Researcher: The target is a type II toxin-antitoxin system PemK/MazF family toxin from Actinomycetes: MSRGDGRSHAWLPRKKGEPGEPFLPKIGELYLVSTIIYGYDPAADRPAVVITVPSNPAARSPIQIVTRTSKYVPGVAHPADLSLKCDRDGVFSDLKSVEQQLWRPQNVEYIGTLPDPYLSDVLRRFS

The starting antibody Fv, numbered sequentially along each chain, is: VH: QVQLQESGPGLVKPSETLSLTCTVSGFSVSDYNNHWVRQAPGKGLEWLGVIIPGEDTKYNTPFTSRLTISVDTSKNQFSLKLSSVTAADTAVYYCARQTISYLDHWGQGTLVTVSS VL: EIVLTQSPDFQSVTPKEKVTITCRASQSVYRNLHWYQQKPDQSPKLLIKHATTLLSGIPSRFSGSGSGTDFTLTINSLEAEDAATYYCQQSNQWPYTFGQGTKLEIK

Modelled complex:
């Protein structure tokens, strides 16, 4: 029986005794993501919003996310008070592709859903 | 149920190699980053290193020449070897599992004493 | 390497009082800072992840705050079972590092 850790989406299949199986998020969901999952080798975590999810898991297409930075760069600005577990205002600015097999509970933590108008703005800018 | 258990000799002679094994259950050792952390008696926690899926490793700087961390997926174990030990290597050794970037599950620890 | 400096090293505390422990990082770790509790003769136990998020099963009297370089662990109303050593740990970069620890004892 799989066990959720506070996430609201239904995609959390786990075999008993084998936690951390891959799952698919939904567009607009926010995750705290380990930077290792997109080929970057620091141990750090970053907030990210999911913008593309493959319709067919068997195709093994990547999940696309836009990661947040506190640097002043072009992107979709958001205030820290959106409960994004952020320490200051920031920007969704960095499009990343993640292999489906790395979208596992040990690498990503659901933190919410990005509200409009920020989600619509991100989708317009990065899709 | 996630569990980690350290095992190995409790006494090691100076200049020899300290060898420990962590046996894990409730998850596959190859699906998580797995760490070794030690604590000298009466002292704080000291991070030693990590083995990452695909068997890449990162070691704390003072240990890069002496430390080897490895994995045996068929036994669901990962191991530590620390060569050329001295009394300064006397410590409780912990294995720990990483989720995202924090160490959420720890073994009970095993004391290794380096003494002639 | 990122050095984490905790304050105080040691504190003797009366039950029901508020306890504040600080952790200062030598450079920004953003929110990649975690707090552990270690009771005597036990392994460390994760209390707070990402500076502020309490782990499931941790009493609500524990809280964390801060980001960047300055972090605080607060025990709002100390209980006898909270006597332990507390460590901060950063995961912003390899190598992972711990603070030197803060030992709390009951008066």
């Amino acid at each position: 029986m799989s066990r959720g850790d506070g996430r609201s989406h239904a995609w959390l299949p786990r075999k008993k005794g084998e936690p951390g199986e891959p799952f698919l998020p939904k567009i607009g969901e926010l995750y705290l993501v380990s930077t290792i999952i997109y080929g970057y080798d620091p141990a750090a975590d970053r907030p990210a919003v999911v913008i593309t999810v493959p319709s067919n898991p068997a195709a093994r297409s990547p999940i696309q996310i836009v990661t947040r930075t506190s640097k002043y760069v072009p992107g979709v600005a958001h205030p820290a008070d959106l409960s994004l577990k952020c320490d200051r205002d920031g920007v969704f600015s960095d499009l990343k592709s993640v292999e489906q097999q790395l979208w596992r509970p040990q690498n990503v933590e659901y933190i919410g859903t990005l509200p409009d108008p920020y989600l619509s703005d991100v989708l317009r800018r990065f899709s | 149920q996630v569990q980690l258990q350290e095992s190995g000799p409790g006494l090691v002679k100076p200049s020899e190699t300290l060898s420990l094994t962590c046996t894990v259950s409730g998850f596959s050792v190859s699906d998580y980053n797995n760490h070794w952390v030690r604590q000298a008696p009466g002292k704080g926690l000291e991070w030693l290193g990590v083995i990452i899926p695909g068997e890449d490793t990162k070691y704390n700087t003072p240990f890069t020449s002496r430390l080897t961390i490895s994995v045996d997926t068929s036994k669901n174990q990962f191991s530590l070897k620390l060569s050329s030990v001295t009394a300064a290597d006397t410590a409780v050794y912990y294995c720990a599992r990483q989720t995202i970037s924090y160490l959420d599950h720890w073994g009970q620890g095993t004391l290794v004493t380096v003494s002639s | 390497e990122i050095v984490l400096t905790q304050s105080p090293d040691f504190q003797s505390v009366t039950p029901k009082e508020k306890v504040t422990i600080t952790c200062r990082a030598s450079q920004s770790v953003y929110r990649n800072l975690h707090w552990y509790q270690q009771k005597p003769d036990q392994s460390p136990k994760l209390l707070i992840k990402h500076a502020t998020t309490l782990l499931s099963g941790i009493p609500s009297r524990f809280s964390g705050s801060g980001s960047g370089t300055d972090f605080t662990l607060t025990i709002n109303s100390l209980e006898a079972e909270d006597a332990a050593t507390y460590y901060c740990q950063q995961s912003n970069q390899w190598p992972y590092t711990f603070g030197q620890g803060t030992k709390l004892e009951i008066k």

Modeller: Every structure and binding outcome here is a prediction from a modelled interface, not a measurement.

Researcher: The first candidate combines heavy-chain I to V at position 100, heavy-chain S to T at position 101 and light-chain Y to W at position 96. Is it a downgrade from our template, the starting design?

Modeller: Yes, a large predicted downgrade. In the template, heavy-chain I100 lies along target residues Q106 to E109, heavy-chain S101 hydrogen-bonds to target D45, and light-chain Y96 rests on target A43. The candidate cannot be placed reliably, and no single mutation can be blamed.

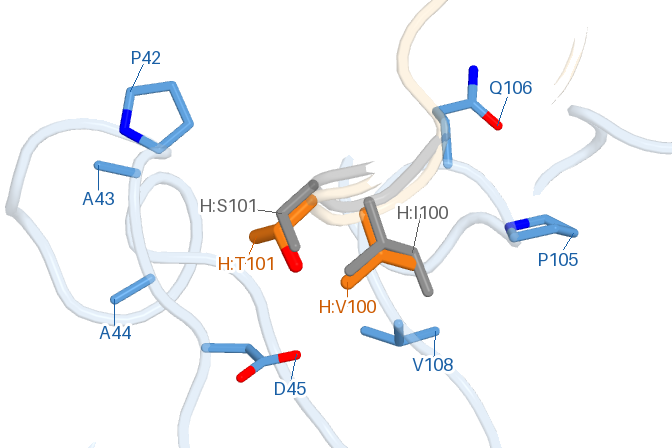
Heavy-chain I to V at position 100 and S to T at position 101 near target D45 and Q106, with old side chains gray, new ones orange and target residues blue. Dashes in these pictures mark polar contacts in a single prediction; the discussion ignores those that don't recur across predictions.

Researcher: Would heavy-chain Q to R at position 98 hurt the binder's grip?

Modeller: No, it is predicted to improve it, and this becomes the template. In CDR-H3, Q98 has no steady target contact, while R98 grazes target T35. Heavy-chain Y102 gains a hydrogen bond to target E109, and light-chain R31 leaves target C86. With so little contact from the arginine itself, the benefit may be indirect.

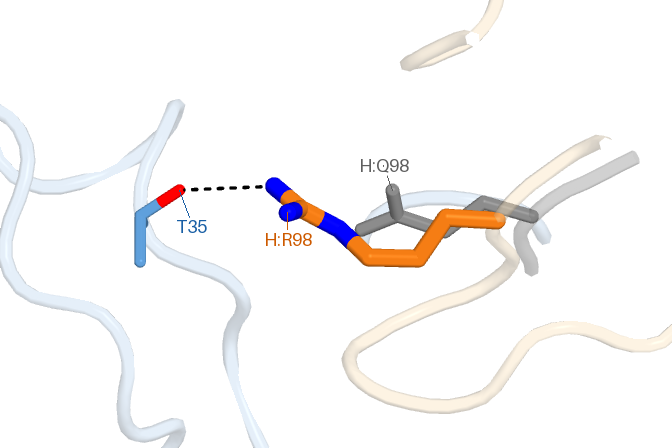
Heavy-chain Q to R at position 98, beside target T35.

Researcher: Does light-chain R to N at position 31 strengthen binding?

Modeller: No, predicted binding gets weaker. This CDR-L1 arginine lies against target D87, whereas asparagine makes a backbone hydrogen bond to it. A long, positive side chain probably suits that acidic neighbour better.

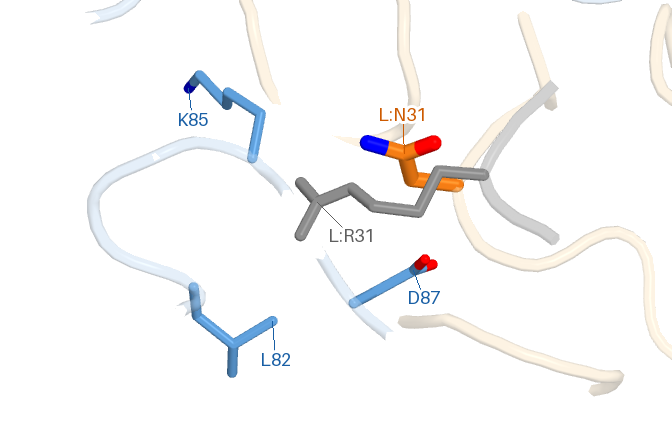
Light-chain R to N at position 31, with target L82, K85 and D87.

Researcher: How does light-chain S to I at position 91 affect recognition of the target?

Modeller: Modelled recognition suffers. Either residue at this CDR-L3 position only brushes target A43 and A44, but with isoleucine the binder shifts. Heavy-chain R98 gains a salt bridge to target D45, among other new contacts, while heavy-chain D31 loses its salt bridge to target R104 and heavy-chain Y102 its bond to target E109. The extra bulk seems to disturb the wider fit.

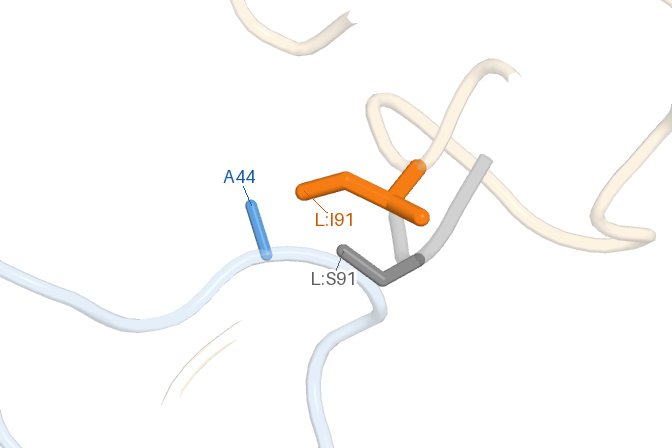
Light-chain S to I at position 91, beside target A44.

Researcher: Should light-chain Y to F at position 96 count as a downgrade?

Modeller: No, the prediction is essentially a lateral move, and the template keeps tyrosine. Contact between this CDR-L3 ring and target A43 becomes lighter, but the hydroxyl appears to contribute little in this template.

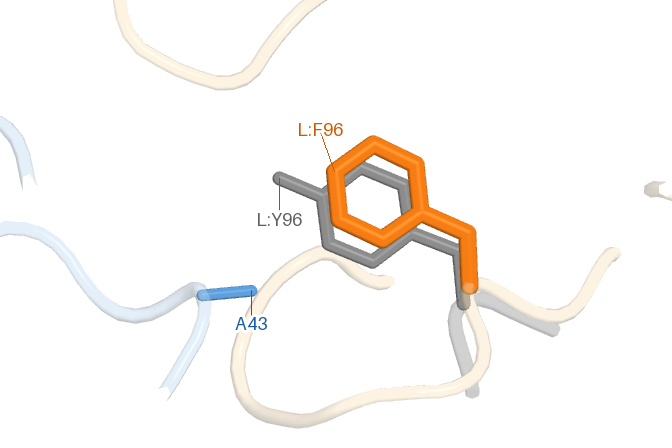
Light-chain Y to F at position 96, beside target A43.

Researcher: Would heavy-chain I to K at position 100 loosen the binder's hold?

Modeller: Yes, it is expected to weaken binding greatly. Lysine keeps the backbone bond to target Q106 and adds hydrogen bonds to the backbone of target P105 and V108. However, packing against target D45 goes, as does the bond from heavy-chain Y102 to target E109. Those new bonds may not repay the cost of partly burying a charge.

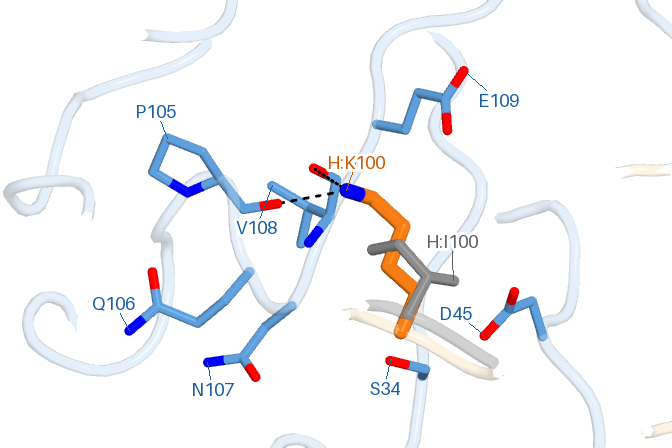
Heavy-chain I to K at position 100, with target D45 and P105 to E109.

Researcher: Does light-chain W to I at position 94 make binding stronger?

Modeller: No, computed binding gets far weaker. The CDR-L3 tryptophan covers target P42 and A43 and hydrogen-bonds to the backbone of target D41. Isoleucine retains only the A43 contact, presumably because it has neither the broad ring nor its hydrogen-bond donor.

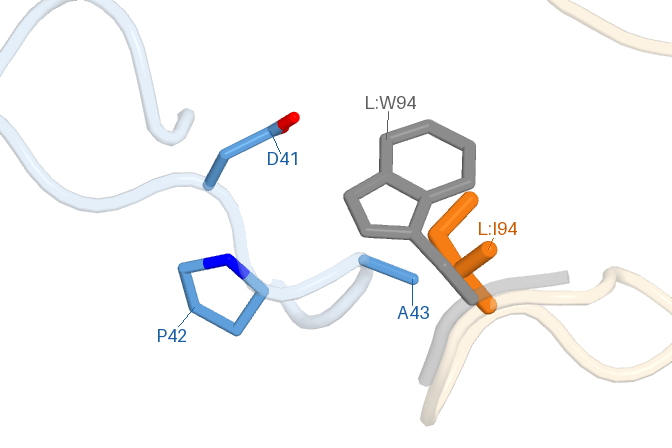
Light-chain W to I at position 94, with target D41, P42 and A43.

Researcher: What happens to recognition with heavy-chain R to Q at position 98, heavy-chain T to N at position 99 and light-chain Y to W at position 30?

Modeller: It is predicted to suffer badly. In the template, heavy-chain R98 skims target T35, heavy-chain T99 meets target Q106, and light-chain Y30 leans on target R88. The candidate has no dependable bound structure. Undoing the helpful arginine may contribute, but the mutations cannot be separated.

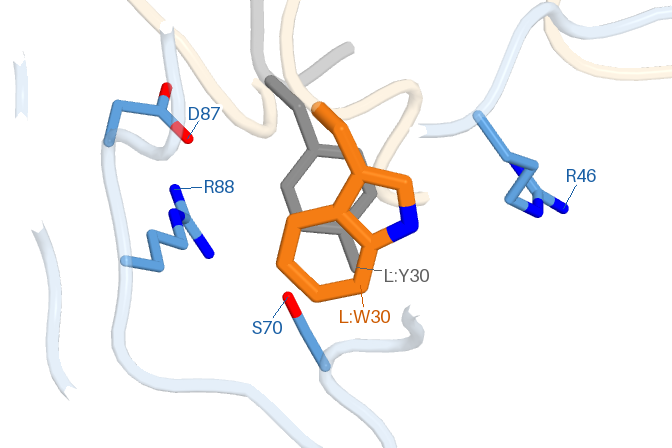
Light-chain Y to W at position 30, with target R46, D87 and R88.

Researcher: Is light-chain W to Y at position 94 a step down from the template?

Modeller: Yes, a large predicted step down. Tyrosine keeps target A43 but loses P42 and the bond to D41. Heavy-chain N33 now reaches target I36 and light-chain S67 reaches target D87, without making up the difference. An aromatic ring alone seems insufficient here.

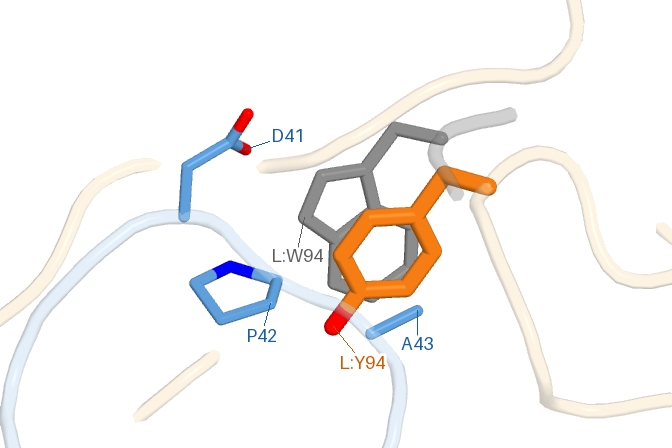
Light-chain W to Y at position 94, with target D41, P42 and A43.

Researcher: Would light-chain W to R at position 94 hurt the grip?

Modeller: Yes, modelled binding weakens sharply. Arginine could in principle pair with target D41, but no trustworthy placement emerges. Losing tryptophan's fit over target P42 and A43 is a plausible cause.

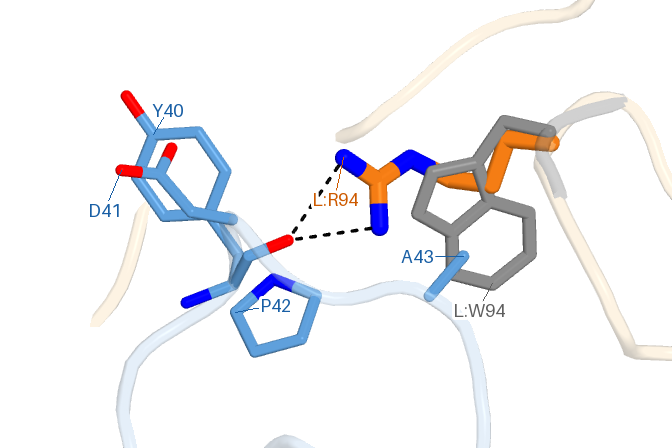
Light-chain W to R at position 94, with target Y40 to A43.

Researcher: Does light-chain S to L at position 91 strengthen binding?

Modeller: No, predicted binding gets much weaker. Serine sits at the edge of target A43 and A44, while the leucine candidate's contacts are too uncertain to describe. Together with isoleucine, it suggests that this position has little room for bulk.

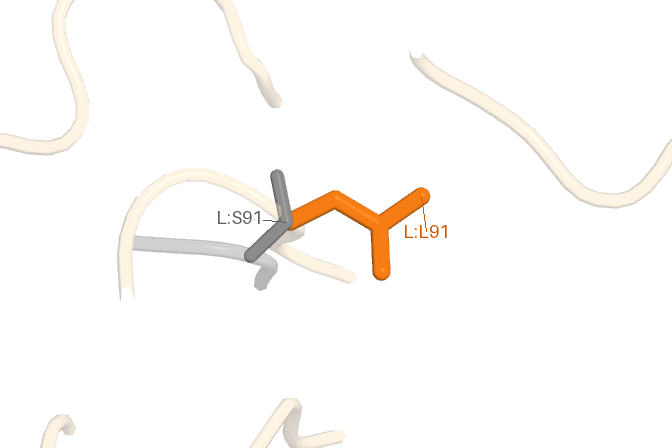
Light-chain S to L at position 91, with no target residue close enough to draw.

Researcher: Can you help me understand how heavy-chain I to L at position 100 affects recognition?

Modeller: Predicted recognition improves greatly, and this becomes the template. Leucine keeps the backbone bond to target Q106 and the packing against D45 and N107 to E109, and also reaches target V33 and S34. Heavy-chain S101 and light-chain N32 gain hydrogen bonds to target D45, and N32 meets target A44, though heavy-chain P53 and Y102 lose their contacts with target I36 and E109. Moving the branch farther from the backbone apparently seats the hydrophobic side chain better against the target's strands.

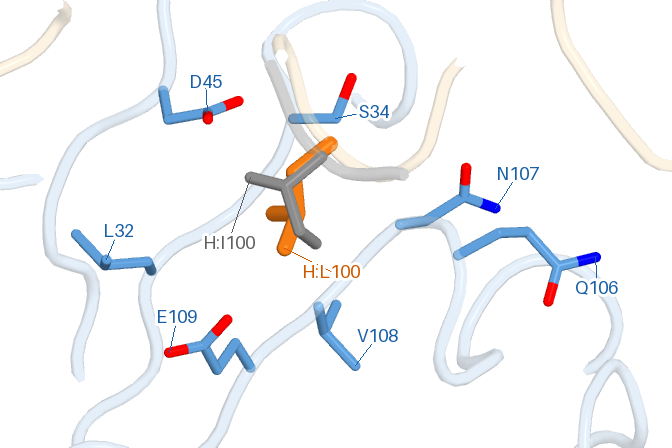
Heavy-chain I to L at position 100, with target S34, D45 and Q106 to E109.

Researcher: Take heavy-chain S to N at position 101, light-chain T to W at position 53 and light-chain Y to W at position 96. Is that a downgrade?

Modeller: Yes, a severe one in the prediction. Heavy-chain N101 keeps its bonds to target D45 and adds one to the backbone of A43. Light-chain W53 trades a hydrogen bond to target K85 for packing against K85, E109 and I111. Light-chain W96 loses the bond that tyrosine now makes to target A43, and light-chain H50 loses its bond to target D45. The lost polar contacts may outweigh the added packing, though no mutation is isolated.

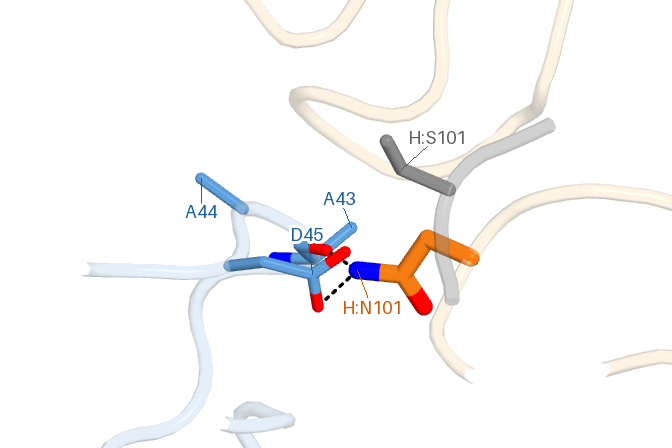
Heavy-chain S to N at position 101, with target A43, A44 and D45.

Researcher: Would light-chain H to Y at position 50 weaken the binder's hold?

Modeller: Yes, binding is expected to weaken. Both residues at this CDR-L2 position contact target L32 and hydrogen-bond to target D45. With tyrosine, heavy-chain K58 gains a salt bridge to target D41, but heavy-chain S101 loses its backbone bond to target D45, and light-chain N32 lets go of target A44 and D45. The larger ring may displace its neighbours.

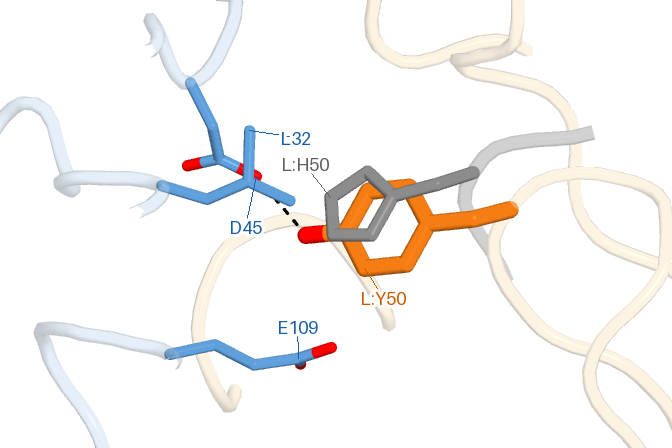
Light-chain H to Y at position 50, with target L32, D45 and E109.

Researcher: Does combining heavy-chain I to L at position 52, light-chain S to G at position 91 and light-chain N to D at position 92 strengthen binding?

Modeller: Yes, predicted binding strengthens, and all three enter the template. Light-chain D92 forms a salt bridge with target R46, which light-chain Y30 now also contacts. In CDR-H2, heavy-chain L52 meets target P42 instead of I36 and D41, while heavy-chain K58 pairs with target D41. Light-chain G91 and W94 give up bonds to the target backbone at A44 and D41. The new charge pairs plausibly help, but no mutation can take the credit alone.

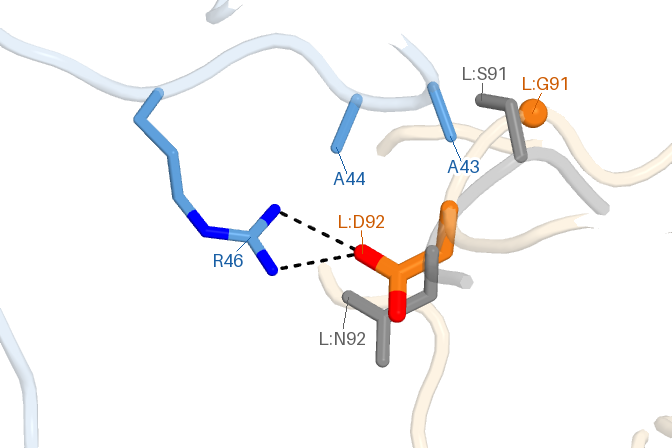
Light-chain N to D at position 92 and S to G at position 91, with target A43, A44 and R46.

Researcher: How does recognition respond to heavy-chain T to Q at position 99, light-chain Y to V at position 30 and light-chain N to W at position 32?

Modeller: Computed recognition suffers greatly. In the template, these positions contact target Q106, R46 and D45 respectively, with light-chain N32 bonding to the D45 backbone. The candidate settles into no reliable arrangement, so contacts cannot show which mutation matters.

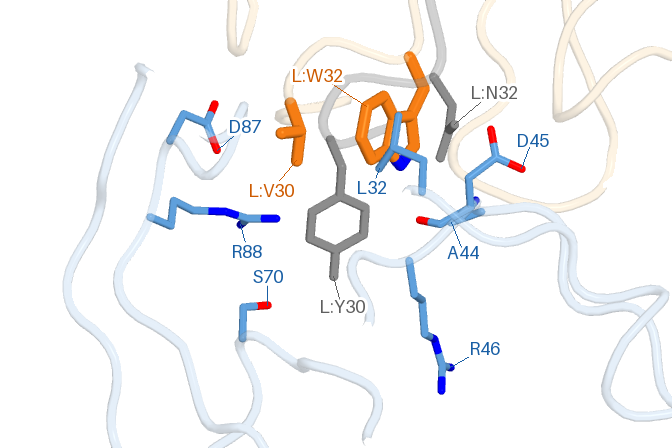
Light-chain N to W at position 32 and Y to V at position 30, with target A44, D45 and R46.

Researcher: Should light-chain Q to R at position 93 be considered a downgrade?

Modeller: No, it is predicted to be essentially a lateral move, so the template stays. This CDR-L3 residue swaps a faint contact with target A43 for one with P42, and light-chain S67 leaves target D87. The position looks peripheral.

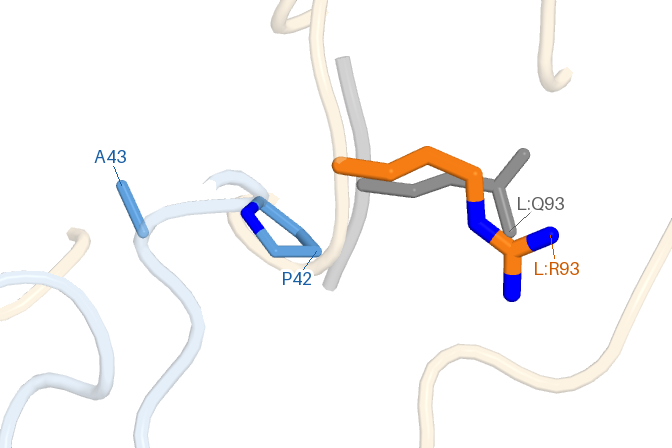
Light-chain Q to R at position 93, with target P42 and A43.

Researcher: Which design is best overall?

Modeller: The one carrying heavy-chain L52, R98 and L100 with light-chain G91 and D92. It has a confidently modelled interface and is predicted to bind far better than the start: VH: QVQLQESGPGLVKPSETLSLTCTVSGFSVSDYNNHWVRQAPGKGLEWLGVILPGEDTKYNTPFTSRLTISVDTSKNQFSLKLSSVTAADTAVYYCARRTLSYLDHWGQGTLVTVSS VL: EIVLTQSPDFQSVTPKEKVTITCRASQSVYRNLHWYQQKPDQSPKLLIKHATTLLSGIPSRFSGSGSGTDFTLTINSLEAEDAATYYCQQGDQWPYTFGQGTKLEIK

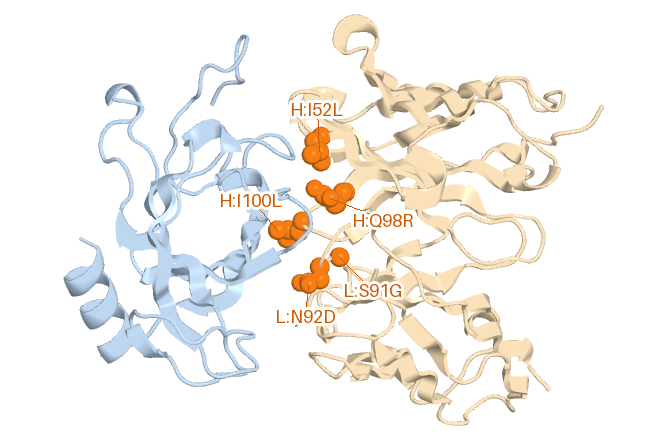
The whole final complex, with the target pale blue, the binder pale orange and side chains that differ from the start as orange spheres.

Researcher: What does this target want from a binder?

Modeller: The predictions favor leucine at heavy-chain 100, against target S34, D45 and N107 to E109, and tryptophan at light-chain 94, over target D41 to A43. Around target D45, they favor keeping the modestly sized hydrogen-bonding residues heavy-chain S101 and light-chain N32 and H50. Arginine at heavy-chain 98 helps, perhaps indirectly.

The favored design also matches charges: heavy-chain D31 and K58 pair with target R104 and D41, and light-chain R31, K49 and D92 with target D87, E109 and R46. Of these, only R31 is changed on its own.

The predictions argue against lysine at heavy-chain 100, bulky residues at light-chain 91, tyrosine at light-chain 50, asparagine at light-chain 31, and replacing light-chain W94, even with tyrosine.